Designing a nanobody against a DUF5675 family protein

The target is a DUF5675 family protein from Algoriphagus, or possibly one domain of it. The site is mostly strand surface with adjoining loops, mixing charged and hydrophobic side chains.

Target sequence: MNRLILNREVKSLIQTQGRFRLMDKHGQCIYECYTLELPWMDNQVGKSCIPPGEYRLAHRRSPKYGDHIHVMEVPGRSYILIHPANFVTQLRGCIAVGEKRMDINGDGVPDVANSRKALERLLPLISNGDKLIVL

Starting nanobody sequence: EVQLVESGGGVVQPGGSLRLSCVASRIKLSDYATAWYRQTPGNQRDWLATIDSDGNTFYADSVKGRFTVSRDNAKNTVYLQMNSLRPEDTALYYCRDGYYGYWGQGTLVTVSS

Backbone model:
Amino acid sequence: MNRLILNREVKSLIQTQGRFRLMDKHGQCIYECYTLELPWMDNQVGKSCIPPGEYRLAHRRSPKYGDHIHVMEVPGRSYILIHPANFVTQLRGCIAVGEKRMDINGDGVPDVANSRKALERLLPLISNGDKLIVL
Amino acid sequence: EVQLVESGGGVVQPGGSLRLSCVASRIKLSDYATAWYRQTPGNQRDWLATIDSDGNTFYADSVKGRFTVSRDNAKNTVYLQMNSLRPEDTALYYCRDGYYGYWGQGTLVTVSS
């Protein structure tokens, strides 16, 4: 069973920057990408990243995002997803992924780039029931 | 409030070994993931190893094969066994809980030739 490890590296009042490391059953890192989340705001719906913990992952599909990933059973939250996005302003508690960290819109705040490509590479490596470890 | 206390750091020669401890209060470490990190001045904390609630262990490539994370549930303690130490392993070592994400104060490891 694979493990997706989210390491939150830089926390600010406006966003949380991190990395995903996908570890296979042998403990080898088989994919790595950047993440972007809201700041921690006491798990408030629409305003906060999710709490540290261990969560189960499932594939999900919707008209808005196409194929993506559902982070299941987050206390007090619903529809926490790993989906394409570049900027923190596009998030309401979900986790954006990207292959590059850069200031796309010139506001002096790092964003994530190549978000859809990052998700497309991550999706086939995740099976339903795989664990996300948020640190 | 949750507290984590790291200990076991010290000065060791290259090729030597140390065992670090992370003792927790007000949280049962067997219910959550626990991770080890290290930090050198002016840099972000680097992830080293994680033990999850099921006891599975994961390592960064830089320490795989040299470091081993383990947990003693009776003592509510997570360990980092560090073997074959190198000068570049010199750092302040922290544990982090997987429930609140708190850090301990750190324990210093110095590997000097």

Residues are numbered sequentially along each chain, without an antibody numbering scheme. All structures and binding outcomes here are computed predictions, with no measured affinities behind them. Each trial is compared with the working design, the best so far.

The first trial puts glutamate in place of the binder's Asp54, in CDR2, and the result is expected to be a stronger binder. Aspartate forms a salt bridge with target Lys131, while glutamate also reaches target Arg3 and Arg56. Its extra length probably suits this spread of positive charges, although the binder's Tyr37 stops packing against target Asn7. The replacement is kept.

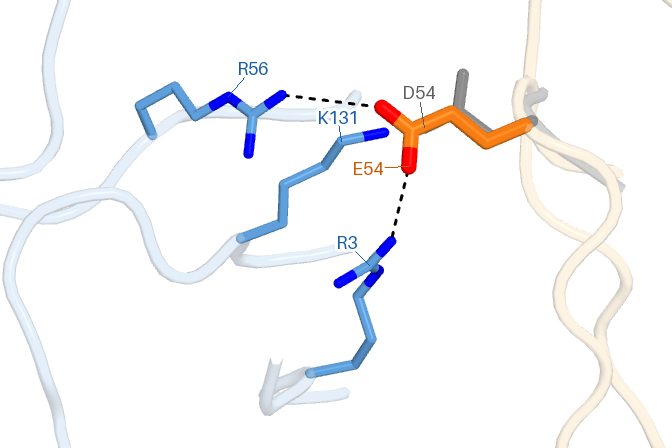
Glutamate in place of binder Asp54 beside target Arg3, Arg56 and Lys131, with the old side chain gray, the new one orange and target residues blue. Only one of the repeated predictions is pictured each time, with dashes for its possible hydrogen bonds; the discussion ignores those that don't recur across predictions.

With lysine in place of the binder's Arg96, in CDR3, a much stronger binder is expected. Both residues rest against target Leu135 and carry a positive charge near target Lys11, and lysine here lacks arginine's hydrogen bond to the Leu135 backbone. The slimmer side chain may fit more easily, but the contacts do not explain the gain. Lys96 joins the working design.

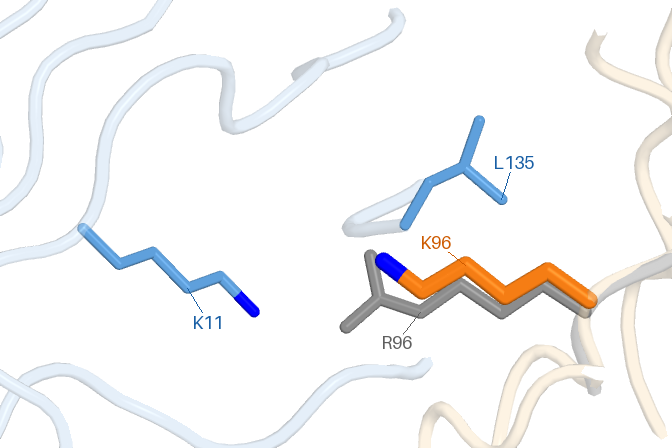
Lysine in place of binder Arg96, with target Lys11 and Leu135.

Tyrosine in place of the binder's Ala33, in CDR1, is expected to give a much weaker binder. Alanine makes a hydrogen bond through its backbone to target Glu54, whereas the variant has no reliable predicted placement on the target. A large ring plausibly disturbs the fit where the main chain approaches so closely. Alanine stays.

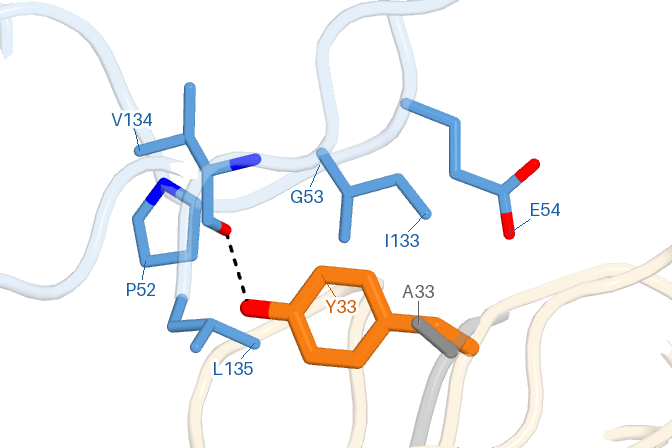
Tyrosine in place of binder Ala33, with target Pro52, Gly53, Glu54, Ile133, Val134 and Leu135.

Next comes lysine in place of the binder's Tyr99, in CDR3, and this design is expected to be a stronger binder. Either side chain only grazes target Pro52, so the contacts offer no clear reason. The lysine is carried forward.

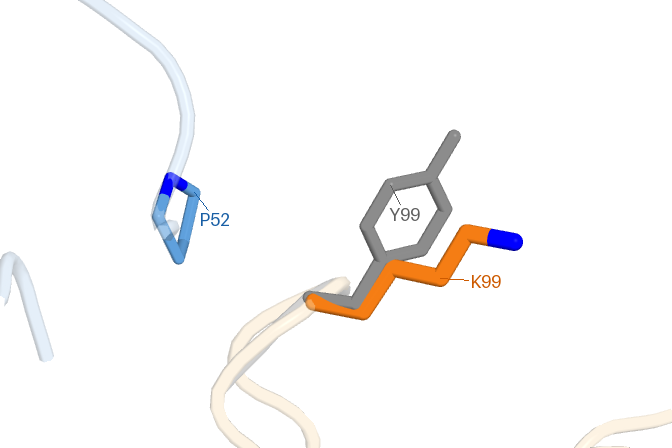
Lysine in place of binder Tyr99, with target Pro52.

Lysine in place of the binder's Ser30, in CDR1, leaves expected binding about the same. Neither residue makes lasting contact with the target, so the added charge appears to have no partner. The working design keeps serine.

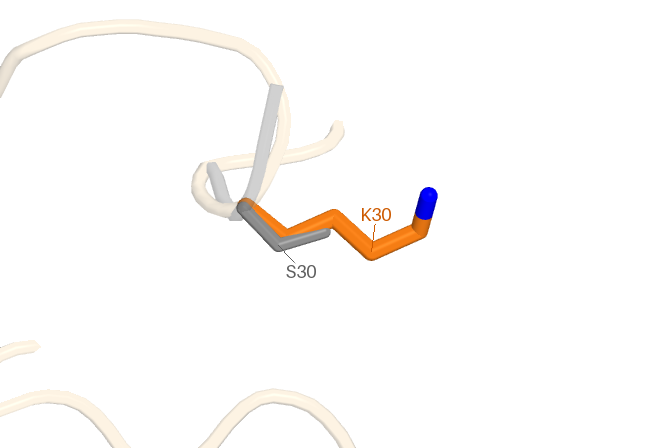
Lysine in place of binder Ser30, with no target residue near enough to draw.

The next trial combines valine in place of the binder's Lys96 with tryptophan in place of its Gly98, and a far weaker binder is expected. In the working design, Lys96 packs against target Leu135 and now hydrogen-bonds to its backbone, while Gly98 makes a backbone-to-backbone hydrogen bond with target Gly53. The variant cannot be placed with confidence. Valine's side chain cannot donate a hydrogen bond and tryptophan may crowd the paired backbones, but their effects cannot be separated. Both are dropped.

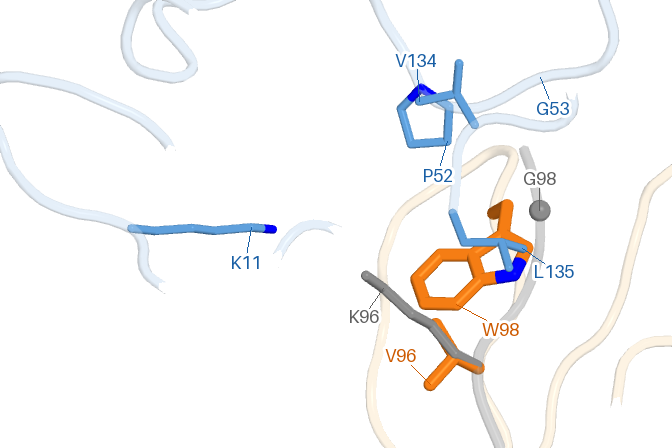
Valine in place of binder Lys96 and tryptophan in place of Gly98, laid onto the earlier pose, with target Lys11, Pro52, Gly53, Val134 and Leu135.

A design with histidine in place of the binder's Tyr32, in CDR1, and leucine in place of its Phe58, in CDR2, is expected to be a stronger binder. Histidine, like tyrosine, only brushes target Glu54. Leucine preserves phenylalanine's packing against target Arg3, Ile5 and Met23, so this largely hydrophobic patch seems not to need a ring. Nearby, the binder's Asn56 now packs against target Arg3, and salt bridges seen earlier return, from binder Asp52 to target Lys131 and from binder Glu54 to target Arg56. CDR2 may sit better, though neither replacement can take sole credit. Both are kept.

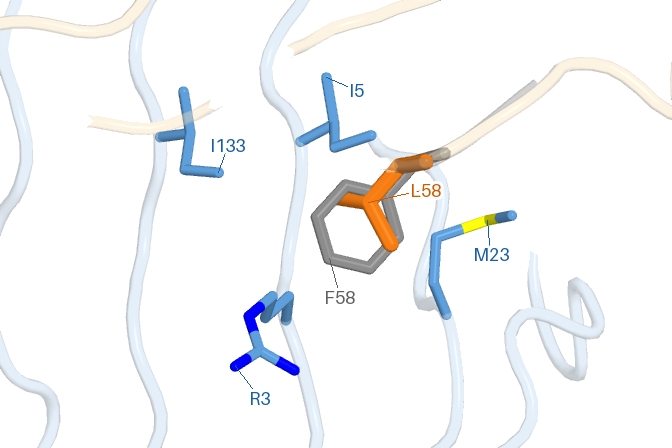
Leucine in place of binder Phe58, with target Arg3, Ile5, Met23 and Ile133.

Glycine in place of the binder's Asp52, in CDR2, makes for a much weaker expected binder. Aspartate forms salt bridges with target Arg3 and Lys131, despite lying near the negative target Glu54. Without it, no dependable pose emerges, which suggests that those bridges help anchor the loop and outweigh the repulsion. Aspartate remains.

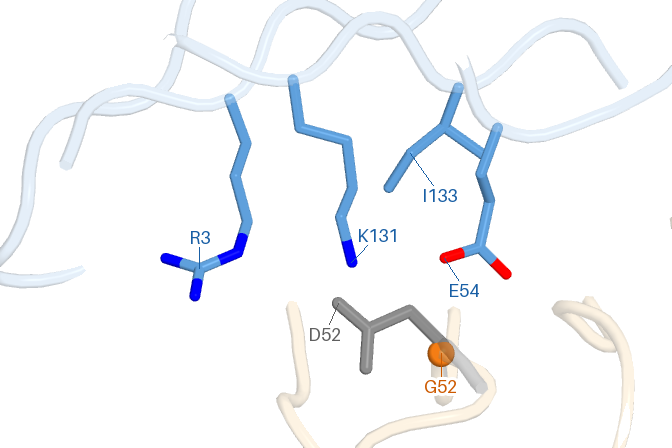
Glycine in place of binder Asp52, laid onto the earlier pose, with target Arg3, Glu54, Lys131 and Ile133.

With aspartate in place of the binder's Ser53, also in CDR2, the nanobody is expected to be a far weaker binder. Serine hydrogen-bonds to target Glu54 through both backbone and side chain. Aspartate keeps the backbone bond and gains a salt bridge to target Lys131, but presses a negative charge against that glutamate. Trading a hydrogen-bond donor for a repelling charge probably costs more than the bridge returns. Serine is retained.

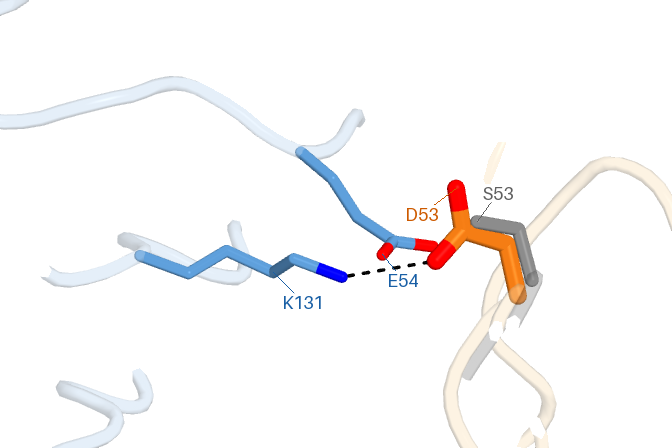
Aspartate in place of binder Ser53, with target Glu54 and Lys131.

Tyrosine in place of the binder's Lys99 restores the starting residue, and expected binding is essentially unchanged. Both again make only glancing contact with target Pro52. The earlier advantage of lysine therefore looks uncertain, or dependent on the surrounding sequence. Lysine stays.

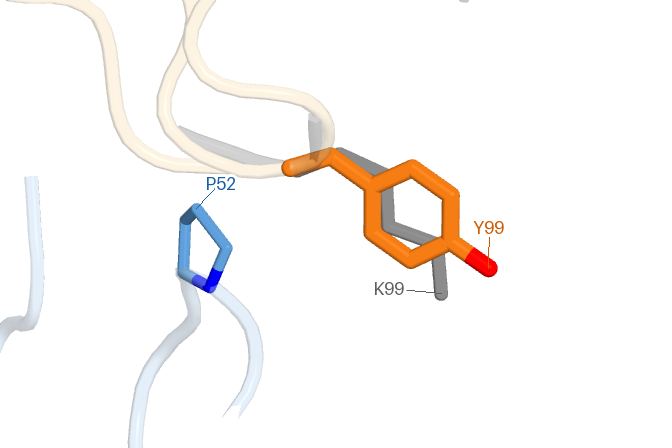
Tyrosine in place of binder Lys99, with target Pro52.

Methionine in place of the binder's Ala35, in CDR1, is expected to produce a much weaker binder. Alanine sits against target Leu135, while methionine lies against target Pro52 and Gly53 in a shifted pose. In the binder's framework, Tyr37 loses its hydrogen bond to target Asn7, and Trp47 loses its packing on target Ile5 and Asn7. The longer side chain seems to push the nanobody out of position, and it is not kept.

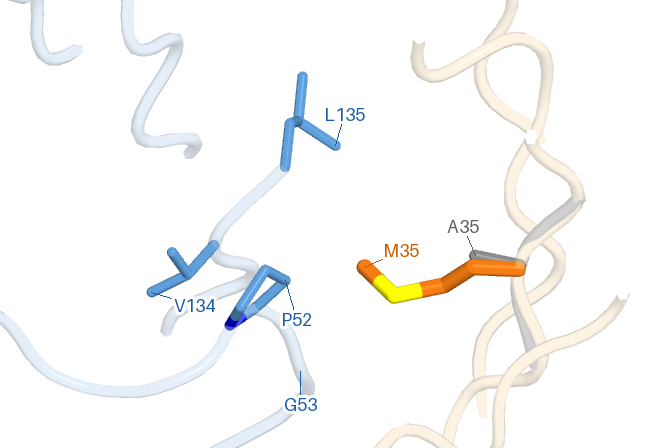
Methionine in place of binder Ala35, the old binder laid onto the new pose, with target Pro52, Gly53, Val134 and Leu135.

For tryptophan in place of the binder's Ala33 together with threonine in place of its Lys99, the expectation is a far weaker binder. Tryptophan keeps the backbone bond to target Glu54, packs against target Gly53, Glu54, Ile133, Val134 and Leu135, and hydrogen-bonds to the Val134 backbone. Threonine loses lysine's faint touch on target Pro52. Meanwhile binder Ala35 and Lys96 stop packing against target Leu135, and binder Trp47 trades target Asn7 for Met23 and Leu135. The ring's new contacts may come at its neighbours' expense, which fits the tyrosine result, though threonine could contribute. Neither is adopted.

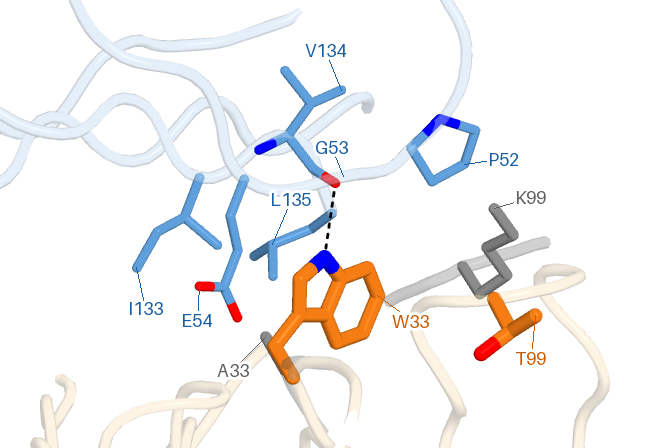
Tryptophan in place of binder Ala33 and threonine in place of Lys99, with target Pro52, Gly53, Glu54, Ile133, Val134 and Leu135.

Lysine in place of the binder's Leu58, paired with glutamate in place of its CDR3 residue Tyr100, is expected to yield a much weaker binder. Leucine covers target Arg3, Ile5 and Met23, and tyrosine just skims target Pro52. The variant finds no convincing pose. A positive charge beside an arginine and hydrophobic side chains is a plausible cause, but neither replacement is tested alone. Both are discarded.

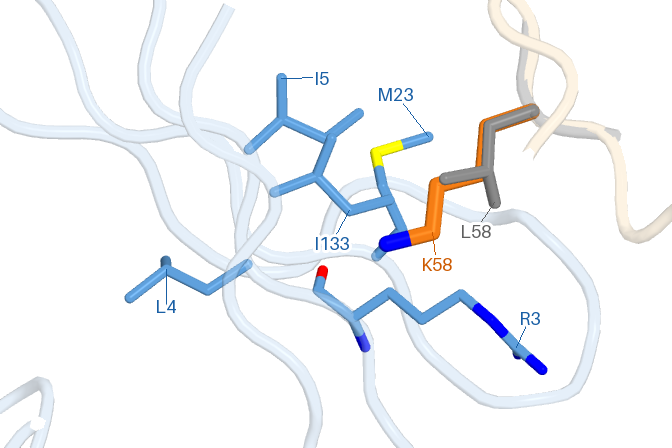
Lysine in place of binder Leu58, laid onto the earlier pose, with target Arg3, Leu4, Ile5, Met23 and Ile133.

With methionine in place of the binder's His32, neither a stronger nor a weaker binder is expected. Each residue has only marginal contact with target Glu54, suggesting a tolerant position at the edge of the interface. Histidine stays.

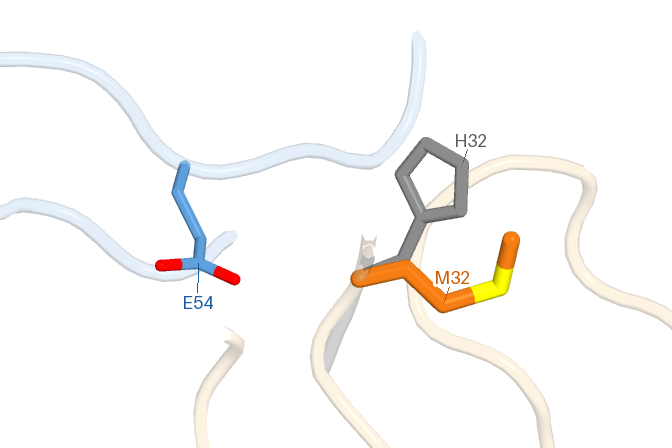
Methionine in place of binder His32, with target Glu54.

Methionine in place of the binder's Gly98 is expected to make a much weaker binder. Glycine's backbone bond with target Gly53 gives way to packing against that residue and a backbone bond with target Glu54, and the pose shifts. Binder Gln44 and Arg45 now meet target Lys11, binder Tyr37 exchanges its bond to target Asn7 for packing on Leu135, and binder Ala35 and Trp47 lose target Leu135 and Ile5, respectively. The original backbone pairing probably leaves little room for a large side chain. Glycine is kept.

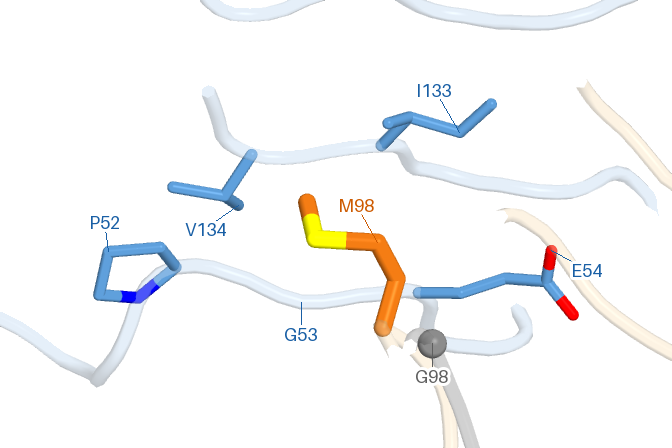
Methionine in place of binder Gly98, the old binder laid onto the new pose, with target Pro52, Gly53, Glu54, Ile133 and Val134.

The best design overall carries His32, Glu54, Leu58, Lys96 and Lys99. It is expected to be a much stronger binder than the starting nanobody, and its interface is predicted with confidence.

Final nanobody sequence: EVQLVESGGGVVQPGGSLRLSCVASRIKLSDHATAWYRQTPGNQRDWLATIDSEGNTLYADSVKGRFTVSRDNAKNTVYLQMNSLRPEDTALYYCKDGKYGYWGQGTLVTVSS

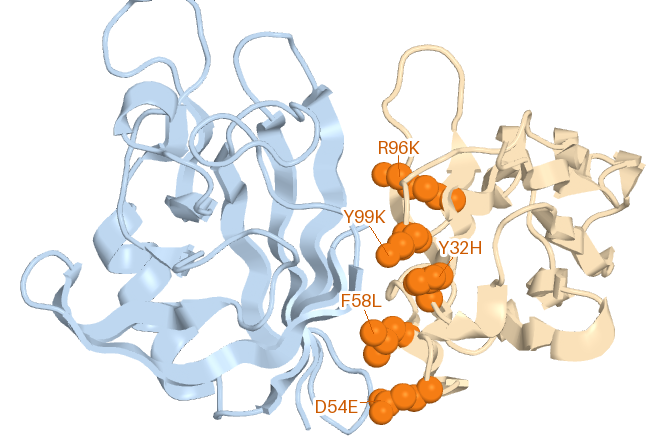
The final complex, with the target pale blue, the binder pale orange and side chains that differ from the start as orange spheres.

Against this target, the predictions favor acidic side chains at binder positions 52 and 54, facing target Arg3, Arg56 and Lys131, with glutamate preferred at 54. Between them, they favor a neutral hydrogen-bond donor, Ser53, for target Glu54. A hydrophobic residue at binder position 58 suits the patch around target Ile5 and Met23, and lysine is preferred to arginine at 96, beside target Leu135. The binder's framework residues Tyr37, Trp47 and Lys64, never varied, supply further contacts, while its positions 30, 32 and 99 appear fairly tolerant.

The predictions also favor keeping the binder's Ala33, Ala35 and Gly98 small, where it closely approaches target Glu54, Leu135 and Gly53. They argue against bulk at those positions, removing the acid at 52, adding one at 53 and, less certainly, placing a positive charge at 58.